# Side chains at the interface of a minibinder and ADAT2

The target is ADAT2 from Hepatospora eriocheir.

Target sequence: MRNNYINLVIETALNEAEIALLEGEVPVSCVMKFGNIIIKTHNTTNKSCDPLKHCELDAIREYQRFHMSNTNDIIMFITLEPCTMCCRIITDFKERFIKCNLKLFFGVYNDIFGNLKITGNTFGECIYDERCIEIIKRFYEQQNPNTVNI

Starting minibinder: MSDDDDAFFRLPSPRERRAAAEYVELVINRFRSGPFDVDDFDDEERRLVRRLFDPGRSLEERLRTIHRLEFSLAYNPDSPAYRRRRRRRRR

Backbone model:
């Protein structure tokens, strides 16, 4: 109940990350909500063989393709803190491609190569949800330690 | 296309490639001078680090290597770095 539209966004993102898990992808997802529209994407890096197919970039590309007339403010939620590559691309998107405000949230920090760890600077706001970590751990529990992942 | 930037282009743009190259360099610098102790890597993680530093690897190969390395160090229960962090935080 204290969880308005931001909790809807978080629950949508977790459901989308479950789809990534079922598809054999690292379960990271992105949701963009504006007005009555919801864009939801998940990681497809393994399936596509394209290392730039991150969920946050795919969400931006869908927005650019179909929603450039939007004037509503955007809530963007990513289950895992973006890396510096994605942060720069999100910044370019905010500055060059939208006429509204975009507010970025994420569920957990990326303590290895996340933007804060790498640059020392914050990007977006953490709305911590342990389920964002737990789903990634489930991915590794499903992997055969003697196979290609790792 | 003009070759610099295209808002609707689904393929890697020059801006996206520059952002990716910068990210790769930032990650490489973390291994050169950062907090990682090579004794905390398993054999596969050491192999991935060697691939990351290999000058013959493309940008795309380096990004794939970073992806695998990042998630192994953070979440793989067989990673010594992951296990050391878990032991310190024992229930």

All structures and binding outcomes here are computed predictions, not measurements.

## Helices 2 and 4 against the target's loops

The first design substitutes R10->K, L63->Y and D78->Y in the binder, and is expected to reduce affinity sharply. L63, on helix 4, rests against target P51, whereas tyrosine also reaches target L52 and M85 and hydrogen-bonds to H54. The binder shifts, and its R64 loses a hydrogen bond to the target's C49 backbone. Binder K10 stays peripheral and Y78 picks up target T147, so excess bulk at 63 is a plausible cause.

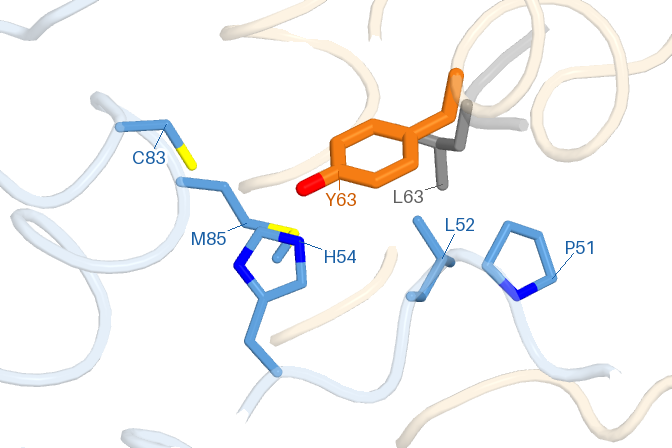
Binder L63->Y beside target P51, L52, H54 and M85, with the old side chain gray, the new one orange and target residues blue. The close-ups each come from a single predicted structure, whose polar contacts are dashed; the text follows the consensus of the predictions, so the two can differ.

Back on the starting sequence, R18->F, F31->W and E70->S are expected to hurt. F18 finds target R88, and W31 keeps the contact with target F113. Serine at 70 preserves the hydrogen bond to target N110 but no longer reaches I112, which binder A74 also leaves. Thinner coverage of this hydrophobic loop may be the cost.

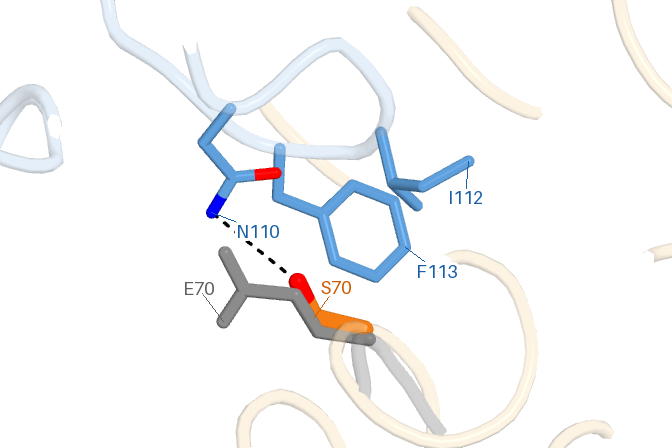
Binder E70->S with target N110, I112 and F113.

Y75->R with R90->P leaves predicted affinity about the same. The tyrosine lies across target I133, I136 and Y140; arginine keeps only Y140, and position 90 makes no lasting contact either way. As the binder shifts, its L69 meets target F113 and its A74 meets target Y140, perhaps compensating.

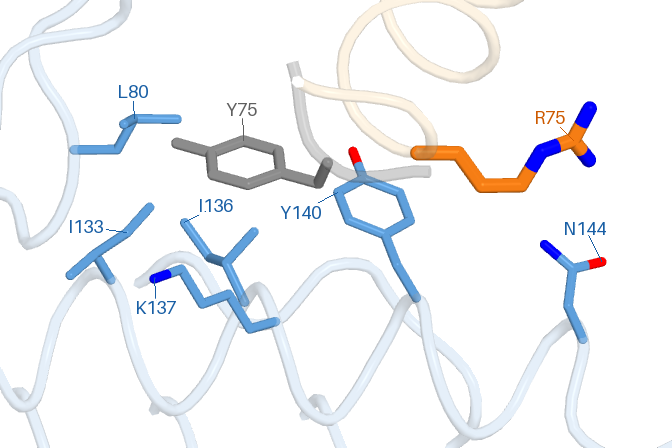
Binder Y75->R near target I133, I136 and Y140.

Together, H67->W, E70->L and P77->F are expected to hurt badly. Where histidine only grazed the target, tryptophan presses against its V26, N43 and T45. L70 still touches target I112 and F113 but cannot hydrogen-bond to N110, and F77 also settles on I112. The binder moves, its F71 leaving target L80 and I136, so the larger rings may gain their contacts at the expense of the overall fit.

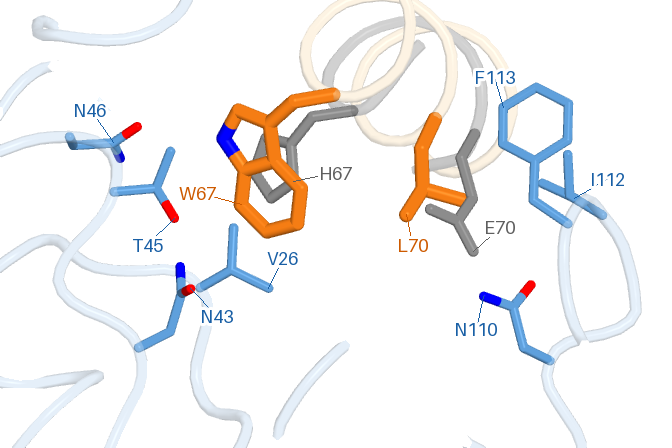
Binder H67->W and E70->L among target V26, N43, T45, N110, I112 and F113.

Little change in affinity is expected from L26->R and E70->Q. R26 keeps target I118 but lets go of T84. Glutamine reproduces glutamate's hydrogen bond to target N110 and its contacts with I112 and F113, suggesting that position 70 needs no negative charge. The starting sequence remains the best design so far.

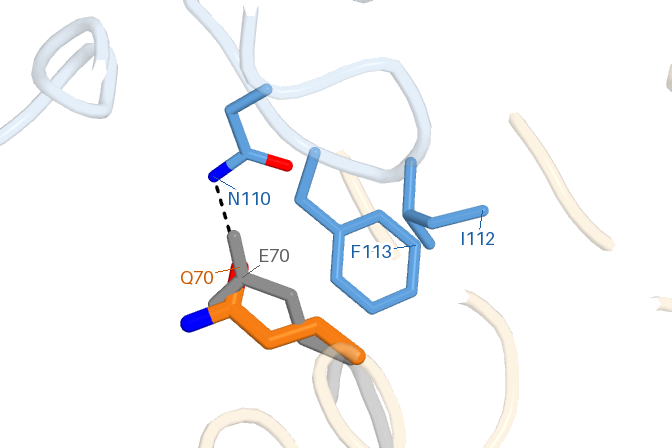
Binder E70->Q against target N110, I112 and F113.

## Around target L52, M85 and Y140

The combination of P12->Y, E70->Q and R85->L is expected to enhance affinity, and becomes the best design so far. P12, in the loop before helix 2, touches only target L52; tyrosine spreads over D50, L52 and L57 and hydrogen-bonds to D50. L85 gives target I112 a nonpolar partner where arginine only brushed it. The pose shifts, bringing binder F8 onto the target's D50 to L52 stretch and leaving Q70 with target F113 alone. Better burial by Y12 and L85 probably matters, though neither is tested separately.

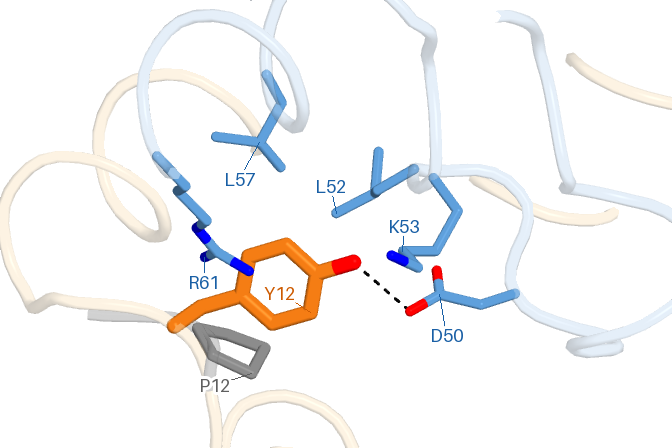
Binder P12->Y beside target D50, L52 and L57.

Adding L63->A and Y75->R is expected to help, and both are carried forward. Alanine retains leucine's contact with target L52, while arginine trades target V26 and I136 for Y140. Binder E16 now reaches target L57, and binder Y23 reaches target L52. A smaller residue at 63 may let helix 2 settle closer, which fits the poor result with tyrosine there, but R75 could also contribute in this pose.

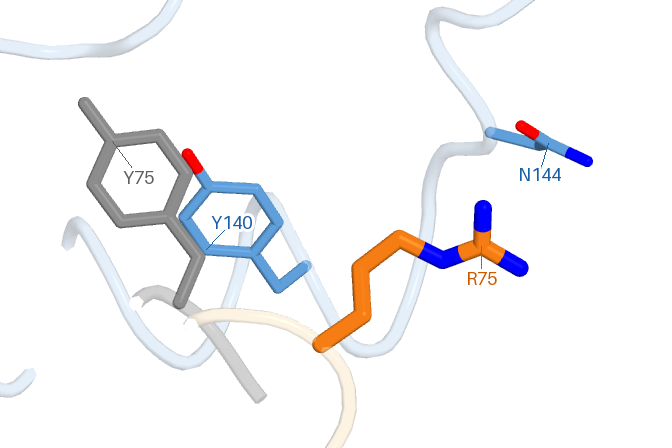
Binder Y75->R near target Y140 and N144, with the old binder laid onto the new pose.

E22->D, Y23->N and R89->W make no appreciable difference to predicted affinity and are not kept. Aspartate maintains the salt bridge to target R88. Asparagine gives up the tyrosine's contacts with target L52 and C83, but stays on M85 and hydrogen-bonds to T84, while W89 leans on target K117. Position 23 apparently can do without an aromatic ring.

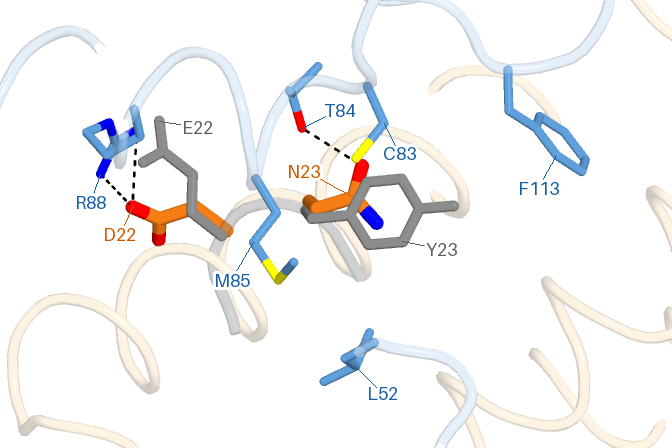
Binder Y23->N and E22->D facing target L52, C83, T84, M85 and R88.

## Along helix 4 and its neighbors

With R64->M, H67->E and A74->M, the design is expected to reduce affinity greatly. M64 remains against target P51 but cannot donate arginine's hydrogen bond to the C49 backbone. E67 exchanges target P51 and a hydrogen bond to N149 for T45 and a hydrogen bond to H54. M74 leaves target Y140 for L80 and I112. The lost backbone bond, the new charge and the extra bulk at 74 are all possible causes.

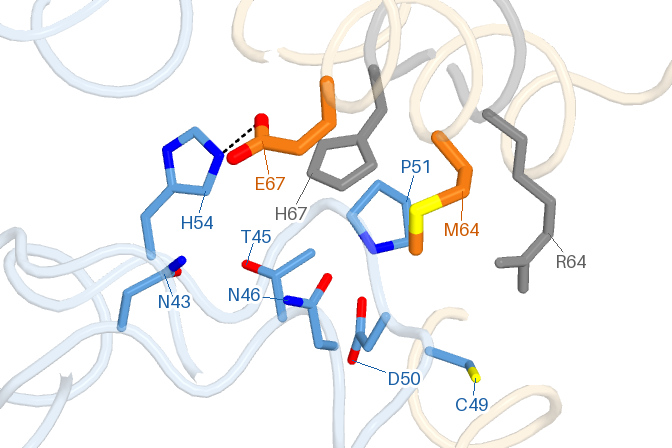
Binder R64->M and H67->E around target T45, C49, P51 and H54.

F9->E, I66->V and A74->Q are expected to hurt. V66 still touches target F113 and Q74 still touches target Y140, but glutamate at 9 abandons the phenylalanine's contact with target L52. Neighboring binder F8 also comes away from target D50 and P51. The likeliest reading is that an acid suits neither the leucine nor the nearby aspartate, loosening helix 1.

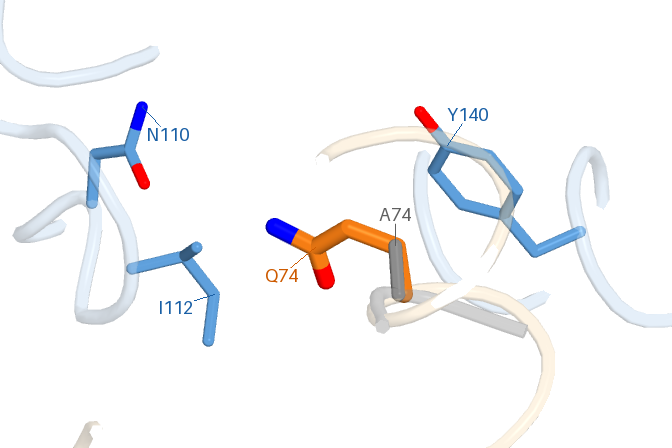
Binder A74->Q with target N110, I112 and Y140.

Predicted affinity holds steady with I66->L and F71->N, so the best design so far stands. L66 loses touch with target F113. N71 drops the phenylalanine's contact with target P145 but stays against Y140, now with a hydrogen bond. Binder R86 gains a salt bridge to target D111 and a backbone hydrogen bond to K117, which may balance the losses.

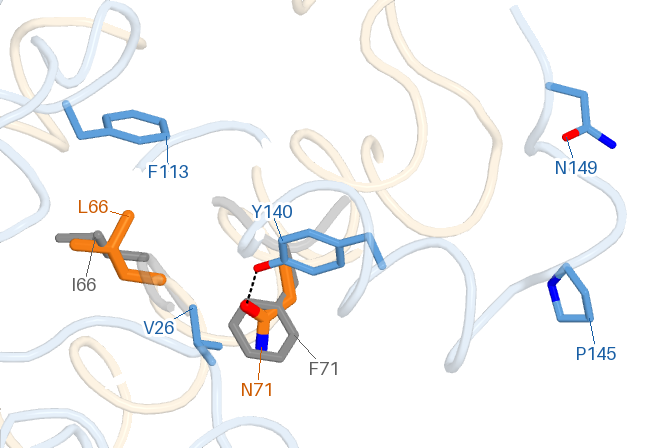
Binder F71->N and I66->L near target F113, Y140 and P145.

The next design, V27->L, L73->M and Y82->D, is expected neither to help nor to hurt, and is set aside. L27 extends from target F113 to I118, and M73 from target I112 to F113. Against that, D82 gives up target I112, and binder A19 and A20 leave target M85. Hydrophobic contact seems simply to be redistributed.

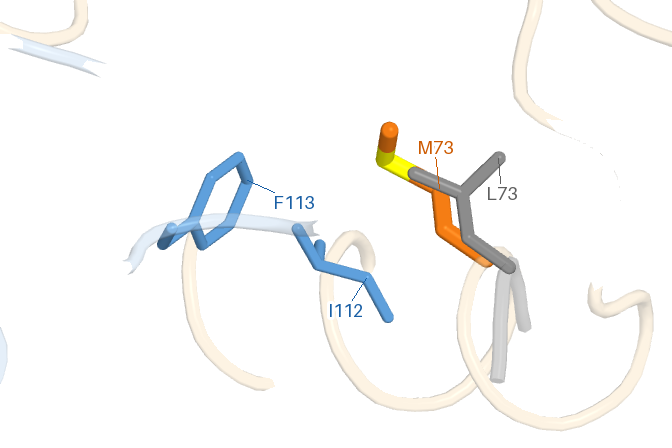
Binder L73->M against target I112 and F113.

F71->H, R75->Q and R89->L leave expected affinity essentially unchanged and are not retained. H71 and Q75 both stay on target Y140, although the contact with target P145 goes, and L89 has no stable partner. The surface around Y140 appears to accept quite different side chains.

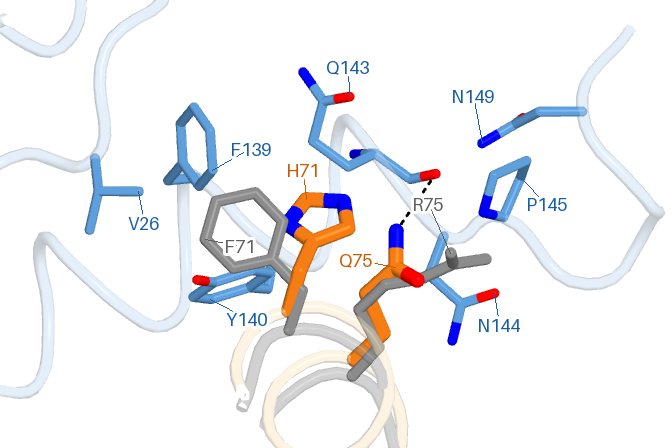
Binder F71->H and R75->Q around target Y140, Q143 and P145.

## Helices 1 and 2 and the binder's tail

Substituting F8->L, V27->A and R75->K is expected to reduce affinity. L8 keeps target D50 and P51, A27 keeps target F113, and K75 moves from target Y140 to Q143. The contacts alone explain little, though the smaller side chains at 8 and 27 may bury less of the same partners.

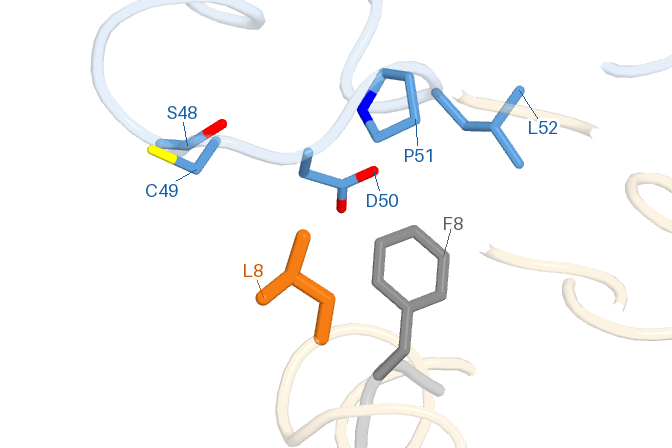
Binder F8->L beside target D50, P51 and L52.

Y23->R, F71->N and R88->Y are expected to enhance affinity, and all three enter the best design so far. R23 releases target L52 but still lies along C83 and M85, as arginine's long aliphatic stem allows. N71 again hydrogen-bonds to target Y140. Binder position 88, previously unengaged, makes a backbone hydrogen bond to target K117, as does binder R86, while binder R90 meets target T119 and binder L69 meets target F113. Docking of the tail may contribute, but no substitution can be credited alone.

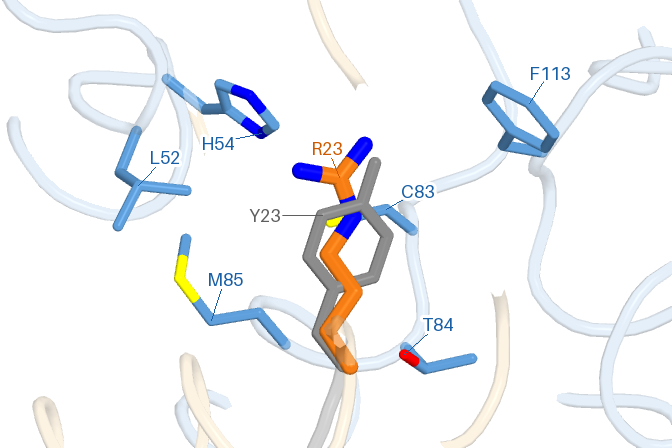
Binder Y23->R among target L52, C83 and M85.

E16->A, L26->R and R86->Q are expected to hurt severely. The binder can no longer be placed reliably, so only the old contacts can be read. E16 formed a salt bridge with target R61 and touched I89, L26 lay on target T84, and R86 engaged target D111 and K117. Since L26->R was tolerated in an earlier background, suspicion falls more on losing E16 or R86.

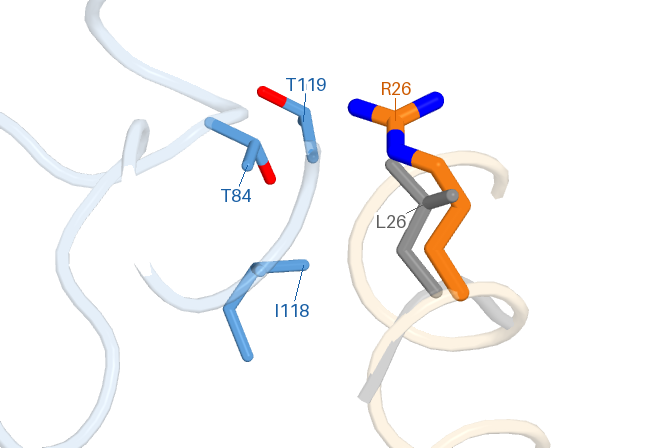
Binder L26->R near target T84, I118 and T119, with the variant laid onto the earlier design's pose.

## The whole interface

The best design overall carries P12->Y, Y23->R, L63->A, E70->Q, F71->N, Y75->R, R85->L and R88->Y. It is predicted to bind far better than the start, with a confidently modelled interface.

Final sequence: MSDDDDAFFRLYSPRERRAAAERVELVINRFRSGPFDVDDFDDEERRLVRRLFDPGRSLEERARTIHRLQNSLARNPDSPAYRRLRRYRRR

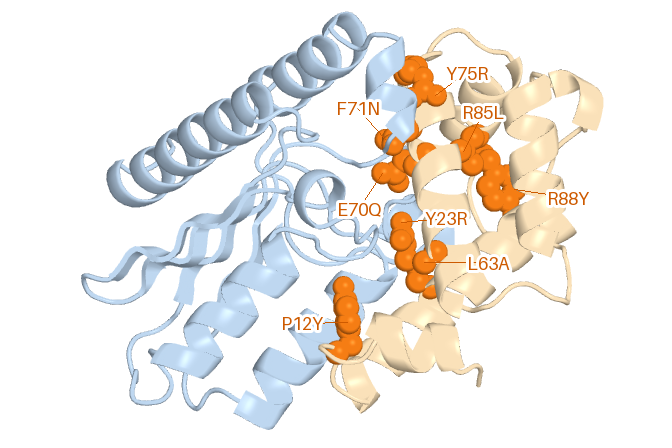
The final complex, with the target pale blue, the binder pale orange and side chains that differ from the start as orange spheres.

The predictions favor a binder that covers two target loops. At target D50 to L52, they favor aromatic side chains at binder 8, 9 and 12, a small residue at 63, and arginine at 64 to reach the target's C49 backbone. At target I112 and F113, they favor hydrophobic groups at binder 27, 31, 69, 73 and 85, with glutamine at 70.

On helix 2, the favored design pairs binder R15, E16 and E22 with target D92, R61 and R88 respectively, and lays a long side chain at 23 along target M85. Target Y140 accepts polar partners at binder 71 and 75, and the tail meets target K117 through backbone hydrogen bonds.

The predictions argue against bulky rings at binder 63 and 67, acids at 9 and 67, larger residues at 74, smaller ones at 8, 27 and 70, and removing the charged side chains at 16, 64 and 86. Each of these changes came with others, so each warning remains an inference.